# Designing a nanobody against a DUF465 domain-containing protein

The target, a DUF465 domain-containing protein: MPDQDQADIRLTLARLRQEHEDYDAAINAMIQTSCDALRIQRMKKKKLAVKDKMTQIEDQVIPDIIA

The starting nanobody, numbered sequentially along the chain: QVQLQESGGGLVQAGGSLRLSCAASGGTLLLRAMAWFRQAPGKAREFAAGIELLDGDTDYEDSVKGRFTISRDNAKNTMYLQMNSLKPEDTAVYYCAAALLSRIPGFSDEKSYSYWGKGTQVTVSS

Co-folded model of the target and the binder:
Amino acid sequence: MPDQDQADIRLTLARLRQEHEDYDAAINAMIQTSCDALRIQRMKKKKLAVKDKMTQIEDQVIPDIIA
Amino acid sequence: QVQLQESGGGLVQAGGSLRLSCAASGGTLLLRAMAWFRQAPGKAREFAAGIELLDGDTDYEDSVKGRFTISRDNAKNTMYLQMNSLKPEDTAVYYCAAALLSRIPGFSDEKSYSYWGKGTQVTVSS
């Protein structure tokens, strides 16, 4: 079912986008409360890993036709 | 639709080593994490080791830490468990499990894993 495969990919991208935003918000809060720098850096690496995966999956999205 | 197949189980003497493999096929692009769980006879299935596929972070149950090493070959979609210094209490059926990107898994929480292999027997004799 090609349409279902695209729906699953798009759903996954939407959830990863939300996760990326959640990491960003968490990092900002950690900075504002002067959280340990090593812990902040580990969180930034996790945010980057999510972004990299989103990019990989975006290559599988079939664009809509633009009239 | 993800299919997991374990291999590498068997009989080994205490103090010996064994390497388990879990080959993943199907929709592997959408996987977040893979893990090994084990179940000894008459006991509940327990987490042994897990790996986050996005960044390579690992976690281990305390009783195997330092003796077991989980790893993955991304090109082959295969996860490995190197088991060293094996003890009779490591005797169990070892299950490969995989979690989807759409879930945020706790490594040790069985409910986080959507796909499971059939298991491979590891028996450690004294």
């Amino acid at each position: 079912m090609p349409d279902q495969d695209q729906a699953d990919i798009r759903l996954t991208l939407a959830r990863l986008r939300q996760e990326h935003e959640d990491y960003d918000a968490a990092i900002n809060a950690m900075i504002q409360t002067s959280c340990d720098a090593l812990r902040i850096q580990r969180m930034k690496k996790k945010k980057l890993a999510v972004k990299d995966k989103m990019t990989q999956i975006e290559d599988q999205v079939i664009p809509d036709i633009i009239a | 639709q993800v299919q997991l197949q374990e291999s590498g189980g068997g009989l080994v003497q205490a103090g010996g080593s064994l390497r388990l493999s879990c080959a993943a096929s199907g929709g592997t692009l959408l996987l977040r994490a893979m893990a090994w769980f084990r179940q000894a006879p008459g006991k509940a299935r327990e987490f042994a080791a897990g790996i986050e596929l996005l960044d390579g972070d690992t976690d281990y149950e305390d009783s195997v830490k330092g003796r077991f090493t989980i790893s993955r070959d991304n090109a082959k979609n295969t996860m490995y468990l190197q088991m060293n210094s094996l003890k009779p209490e490591d005797t169990a059926v070892y299950y490969c499990a995989a979690a989807l990107l759409s879930r945020i898994p706790g490594f040790s929480d069985e409910k986080s894993y959507s796909y499971w292999g059939k298991g491979t027997q590891v028996t450690v004799s004294s």

Every structure and binding effect described here was predicted by computation rather than measured.

## The binding loops and the target's helices

The first mutant changed R to Y at position 32, in the binder's CDR1 loop, and L to Y at position 54, in CDR2. R32 had formed a salt bridge with target E19, while L54 had rested against target V50 and K53. Predicted affinity decreased sharply, and the model found no reliable placement for the binder. Losing the charge pair or adding bulky rings could have been responsible. The starting design remained the parent sequence, the base for further mutations.

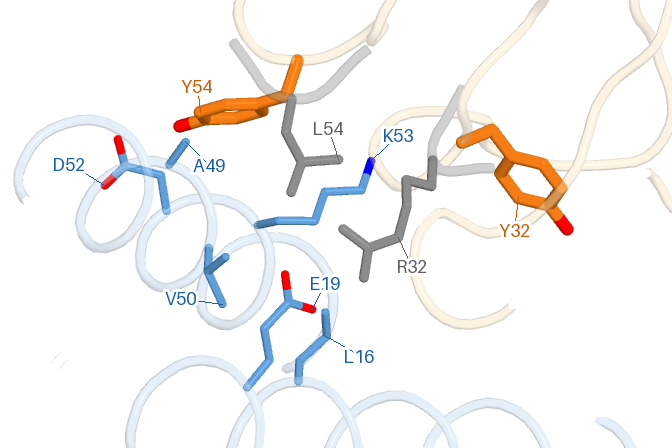
R32Y and L54Y laid onto the parent's pose near target E19, V50 and K53, with old side chains gray, new ones orange and target residues blue. Only one of the repeated predictions is pictured each time, with dashes for its possible hydrogen bonds; some don't hold up in repeat predictions, and the text doesn't count them.

Next came S to T at position 102 and S to R at position 108, both in CDR3. S102 had only grazed target R15, and S108 had made no lasting contact. The pair was computed to be favorable. T102 settled against target T12 and made a backbone hydrogen bond to target R15, while R108 found no steady partner. Threonine's extra methyl group may have helped seat the loop, although neither mutation was tested alone. Both entered the parent sequence.

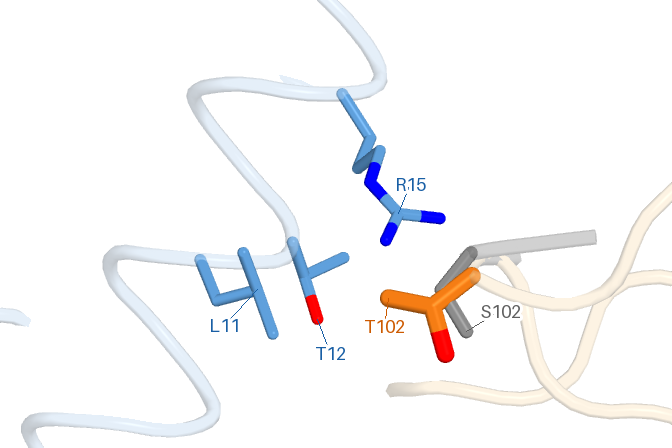
S102T beside target L11, T12 and R15.

The third mutant combined L to I at position 54 with T to S at position 102. L54 had touched target V50 and K53, and T102 had engaged target T12 and R15. By the model, this mutant was less likely to bind, and it was dropped. I54 met target A49 and K53, while S102 lay against target L11 without the hydrogen bond. That lost bond was a plausible cause, but this comparison could not separate the two mutations.

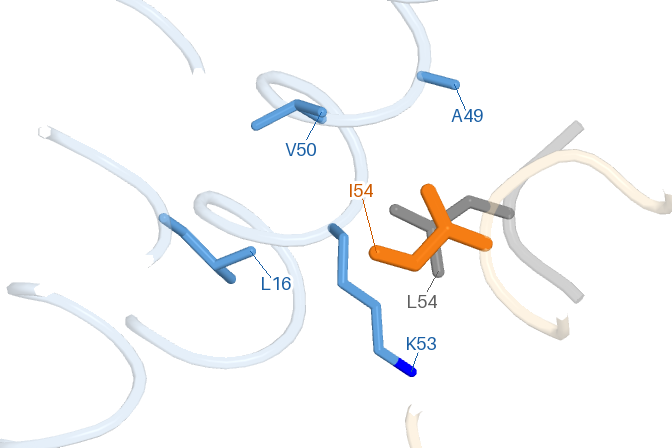
L54I with target L16, A49, V50 and K53.

L to I at position 54 then returned, alongside D to I at position 55 and L to V at position 101. In the parent sequence, L54 lay against target V50 and K53, D55 formed a salt bridge with target K46, and L101 touched target T12, L16 and K53. Predicted affinity increased, and all three mutations were kept.

I54 now spanned target A49, V50 and K53, I55 leaned on target K46, and V101 contacted target T12, R15 and L16. Lysine and arginine carry their charges on hydrocarbon stalks, so branched nonpolar side chains may have suited this surface despite its charge. No single mutation could be given the credit.

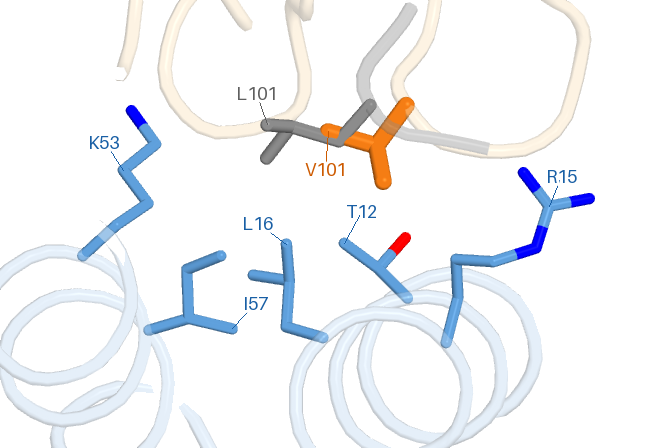
L101V among target T12, R15, L16, K53 and I57.

## Binder position 30 and the patch around target I9

The next mutant carried L to T at position 30, I to Q at position 55 and I to T at position 104. L30 had nestled among target D8, I9, T12 and I57, I55 had touched target K46, and I104 had brushed target R15. The combination was computed to be strongly unfavorable and was discarded. No dependable complex emerged, though making three nonpolar side chains polar probably removed useful packing.

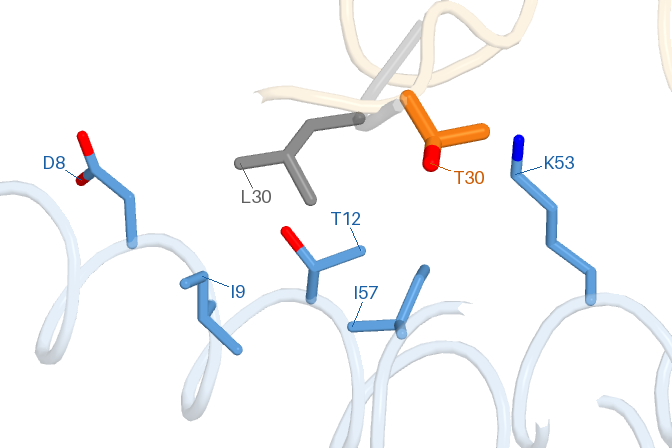
L30T laid onto the parent's pose near target D8, I9, T12 and I57.

Another triple changed L to G at position 30, L to V at position 31 and I to Y at position 104. L30 had covered the patch around target I9, whereas L31 and I104 had only skimmed target K53 and R15, respectively. Predicted affinity fell steeply, so the parent sequence stayed. G30 scarcely reached target T12, V31 had no stable contact, and Y104 remained at the fringe of target R15. The missing leucine at position 30 was the clearest suspect.

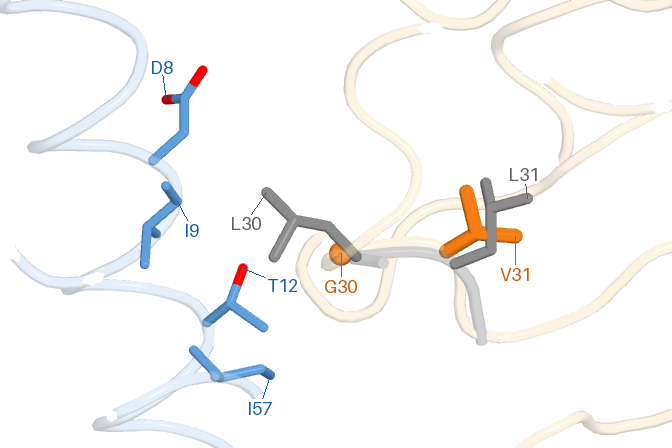
L30G and L31V with target D8, I9, T12 and I57.

L to G at position 30 was then tested alone, removing the side chain that had touched target D8, I9, T12 and I57. The model rated this mutant far less likely to bind, and it was not kept. G30 retained only a glancing contact with target T12, and the binder's neighboring L29 lost its contact with target I57. This mutation was therefore enough for a large predicted loss, probably because glycine left the patch uncovered and loosened the loop.

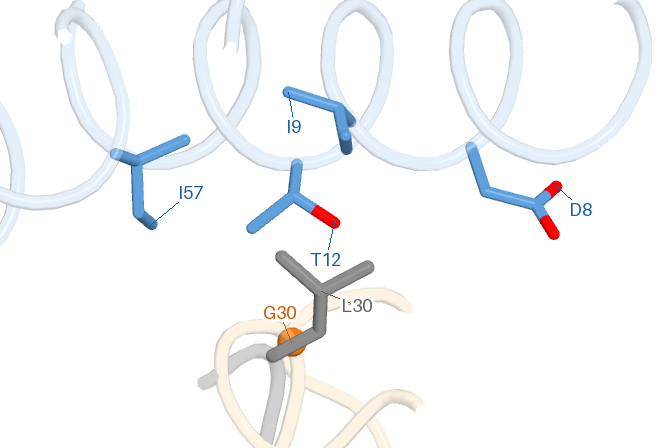
L30G facing target D8, I9, T12 and I57.

Two aromatic residues followed: L to F at position 30 and R to Y at position 32. L30 had occupied the same patch, while R32 had paired with target E19, close to the positively charged target R15. The result was computed to be highly unfavorable, and both mutations were dropped. The model could not settle on a bound arrangement. Phenylalanine may have fitted poorly, but its effect could not be separated from the loss of arginine.

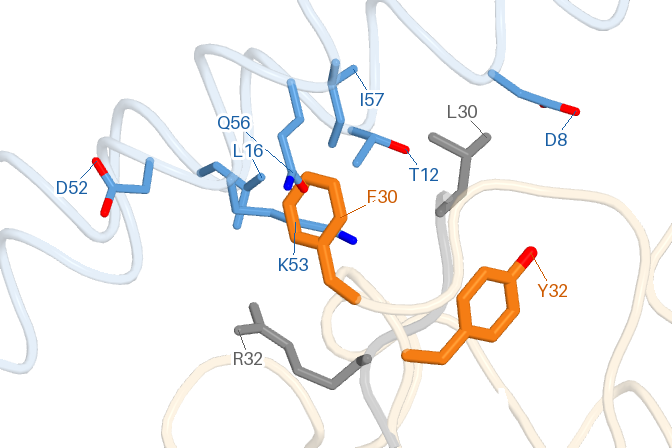
L30F and R32Y laid onto the parent's pose near target D8, T12, L16, K53 and I57.

## The surface around target R15 and E19

A single mutation, R to S at position 32, replaced the binder's salt-bridge partner for target E19. Predicted affinity decreased greatly, and the parent sequence was retained. There was no trustworthy complex to inspect, but serine is short and neutral, so it could not have reproduced the charge pair. The attraction to target E19 apparently outweighed any repulsion that arginine felt from target R15.

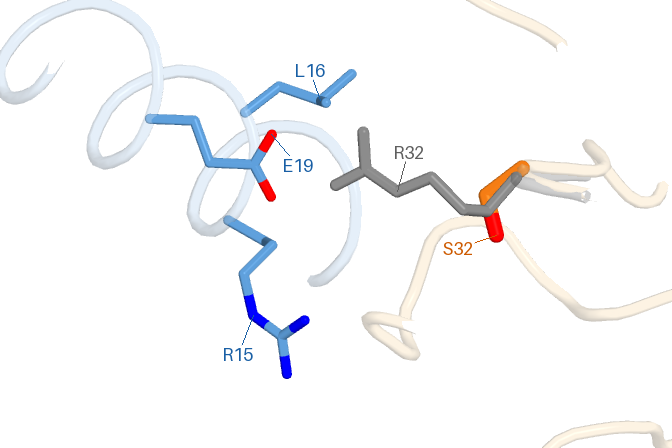
R32S laid onto the parent's pose beside target R15, L16 and E19.

The following mutant changed L to S at position 31, R to N at position 32 and I to D at position 55. L31 had lightly touched target K53, R32 had bridged to target E19, and I55 had rested on target K46. It was much less likely to bind, by the model, and was set aside. Its placement on the target was uncertain. Restoring the original aspartate did not rescue a combination that again lacked R32.

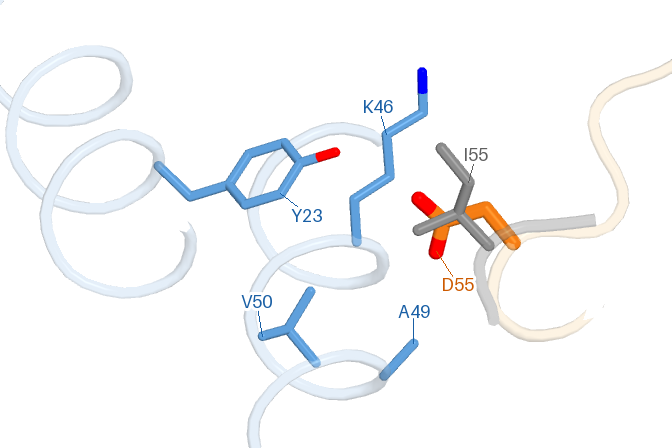
I55D laid onto the parent's pose near target Y23, K46, A49 and V50.

L to I at position 30 was next paired with R to Y at position 32. The old residues had contacted the target's I9 patch and E19, respectively. Predicted affinity dropped far below that of the parent sequence, which stayed in place. Again no reliable complex formed in the model. Every mutant containing Y32 had behaved this way, so the result said little about whether isoleucine could serve at position 30.

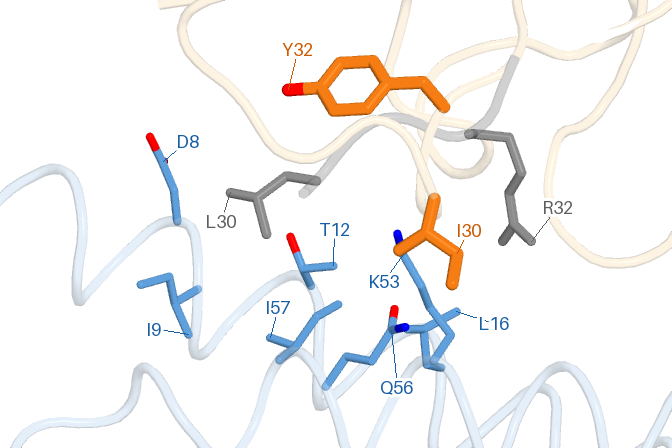
L30I and R32Y laid onto the parent's pose near target I9, T12, L16 and I57.

Mutations then landed in all three loops: L to F at position 31, D to S at position 57 and T to Y at position 102. L31 had grazed target K53, and binder D57 had formed a salt bridge with target K46. T102 had touched target L11 and T12 and made its backbone hydrogen bond to target R15. The set was computed to be very unfavorable and was rejected. With the binding geometry unresolved, the lost charge pair and crowding by the new rings both remained possible explanations.

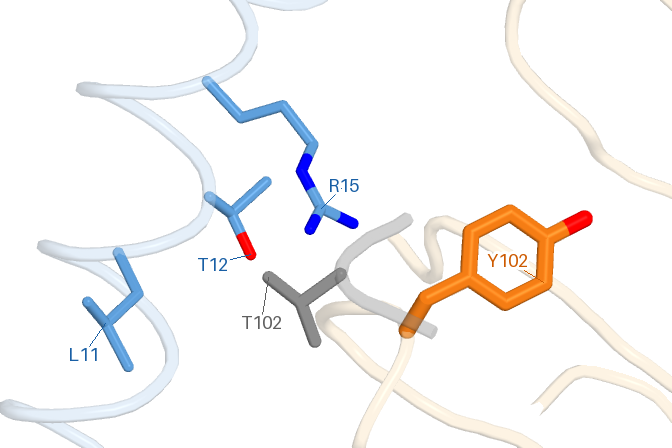
T102Y with target L11, T12 and R15.

R to Q at position 32 put a fairly long, neutral side chain in place of the arginine that had paired with target E19. Predicted affinity decreased, though less severely than with serine, and R32 stayed. Q32 made only marginal contact with target E19, and binder V101 lost its contact with target L16. Glutamine's length may have preserved some of the fit, but both single mutants suggested that arginine's reach and charge mattered.

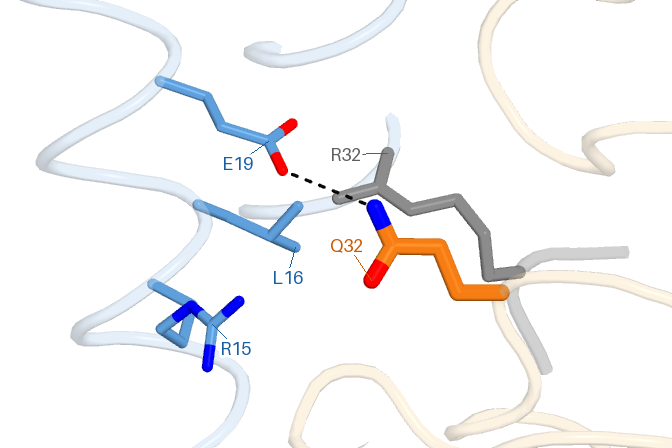
R32Q beside target R15, L16 and E19.

## Packing around target K53 and L16

I to L at position 54 restored the starting residue where isoleucine had touched target A49, V50 and K53. The reversal was computed to be unfavorable, so I54 was retained. Leucine reached the same target residues, leaving the local contacts unable to explain the difference, although binder V101 lost contact with target R15. Isoleucine branches closer to the backbone and may have positioned the binder differently. This also hinted that S102 had caused the third mutant's decline, though the surrounding sequence differed.

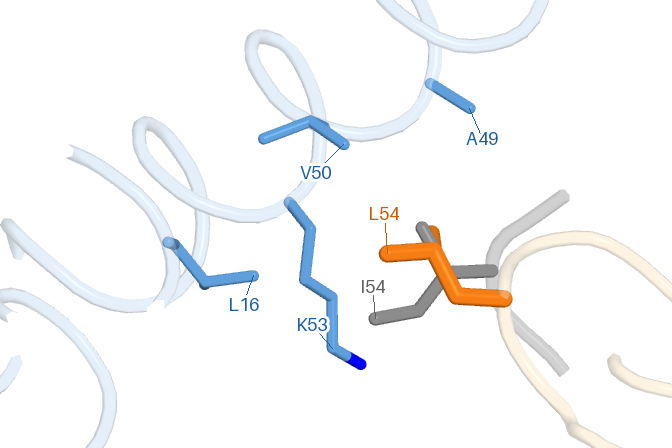
I54L among target L16, A49, V50 and K53.

Next was L to A at position 29. L29 had made a backbone hydrogen bond to target K53 and lain against target I57 and Q60. The model found the mutant less likely to bind, and it was dropped. A29 kept the hydrogen bond but lost the packing, and binder L30 no longer touched target I57. Together with the glycine result at position 30, this suggested that the adjacent leucines supported each other.

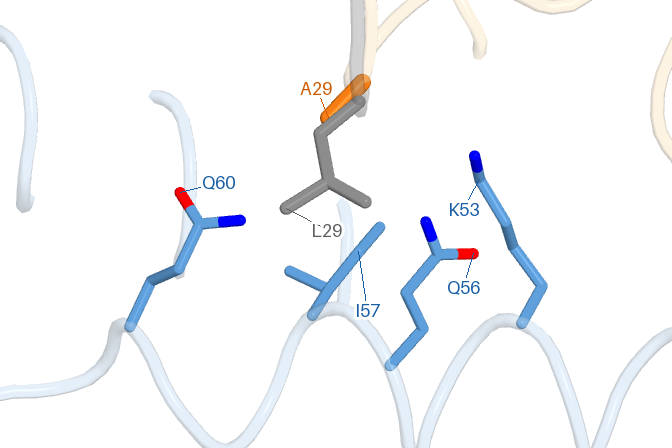
L29A with target K53, Q56, I57 and Q60.

L to A at position 29 reappeared with I to T at position 55 and V to H at position 101. L29 had engaged target K53, I57 and Q60, I55 had touched target K46, and V101 had met target T12, R15 and L16. This time predicted affinity decreased sharply, and none was kept. A29 preserved its backbone hydrogen bond and T55 still reached target K46, but H101 touched target L11 and T12, away from R15 and L16. The larger, more polar histidine may have deepened the loss, though T55 could also have contributed.

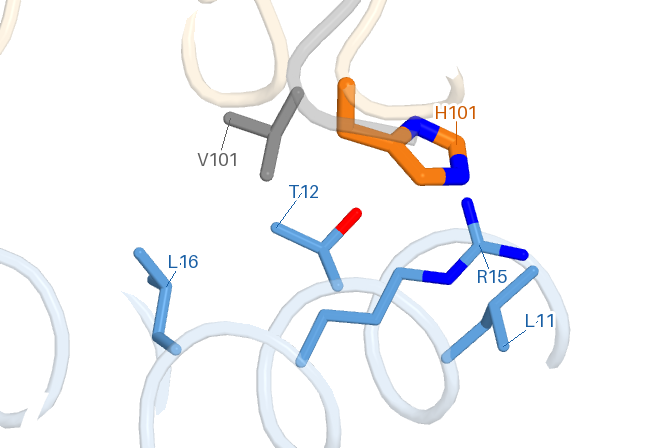
V101H near target L11, T12, R15 and L16.

Another mutant combined R to Q at position 32, A to S at position 99 and V to I at position 101. R32 had paired with target E19, A99 had lacked a steady contact, and V101 had sat against target T12, R15 and L16. By the model, it was far less likely to bind, leaving the parent sequence unchanged. Q32 hardly reached target E19, S99 gained no partner, and I101 kept only target T12. The decline exceeded that for Q32 alone, suggesting an added cost from one or both CDR3 mutations.

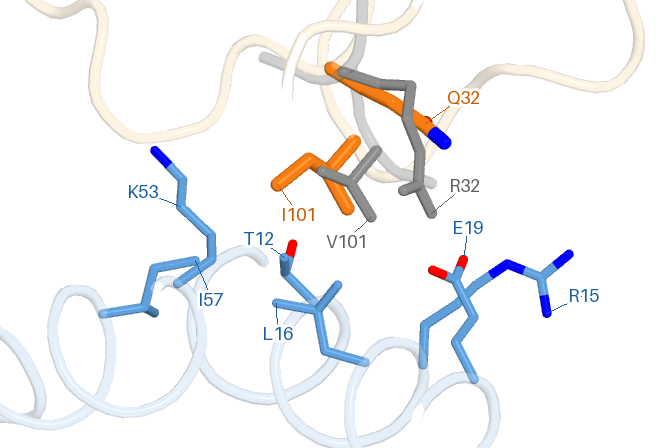
V101I and R32Q with target T12, R15, L16 and E19.

## Position 52 in the binder's CDR2

E to D at position 52 shortened an acidic binder side chain that had made no consistent contact with the target. The mutation was computed to be favorable and joined the parent sequence. Binder D52 had no steady target contact either, so the contacts did not explain the gain. An indirect effect on the shape of CDR2 was one possibility.

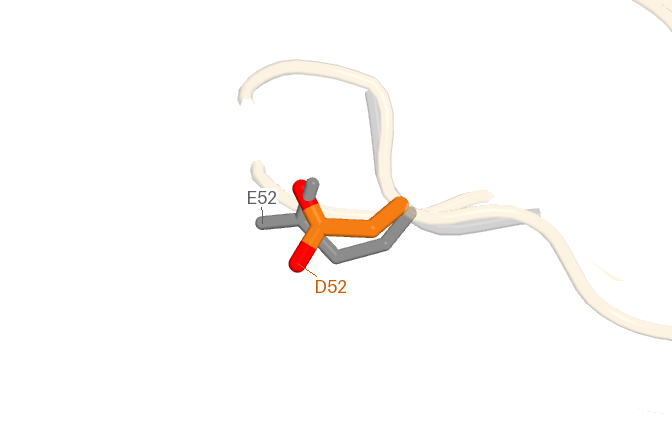
E52D in the binder, with no target residue close enough to be drawn.

## The whole interface

The best design overall: QVQLQESGGGLVQAGGSLRLSCAASGGTLLLRAMAWFRQAPGKAREFAAGIDLIIGDTDYEDSVKGRFTISRDNAKNTMYLQMNSLKPEDTAVYYCAAALVTRIPGFRDEKSYSYWGKGTQVTVSS

It carried E to D at position 52, L to I at position 54, D to I at position 55, L to V at position 101, S to T at position 102 and S to R at position 108. By the model, it was far more likely to bind than the starting nanobody, and its interface was predicted with confidence.

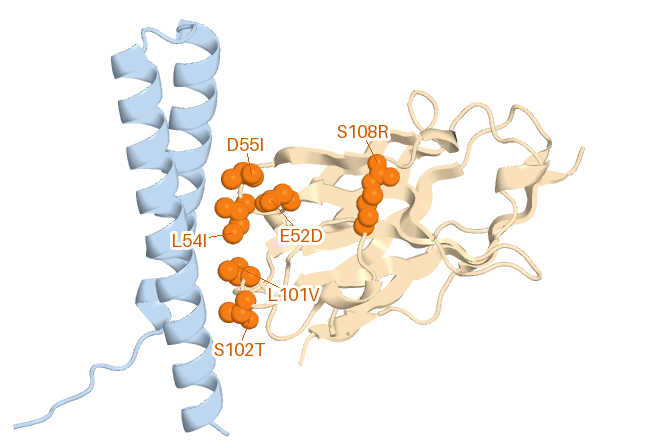
The final complex, with the target pale blue, the binder pale orange and side chains that differ from the start shown as orange spheres.

In CDR1, the predictions favored leucines at binder positions 29 and 30. L29 lay along target Q56, I57 and Q60, with a backbone hydrogen bond to target K53, while L30 covered target D8, I9, T12 and I57. They also favored a long, positive arginine at position 32 to pair with target E19.

Elsewhere, the model preferred side chains that branch near the backbone. In CDR2, that meant I54 against target A49, V50 and K53, accompanied by nonpolar I55 and acidic D57, which shared target K46. In CDR3, it meant compact V101 against target T12 and L16, and T102 against target L11 and T12 with a backbone hydrogen bond to target R15. Support for binder positions 55, 57, 101 and 102 came only from combined mutations, whereas aspartate at position 52 was favored on its own.

The predictions argued against shrinking the leucines at positions 29 and 30 or giving up the charge at position 32. Less directly, since these changes never came alone, they also disfavored placing bulky rings at the binder's main contact positions.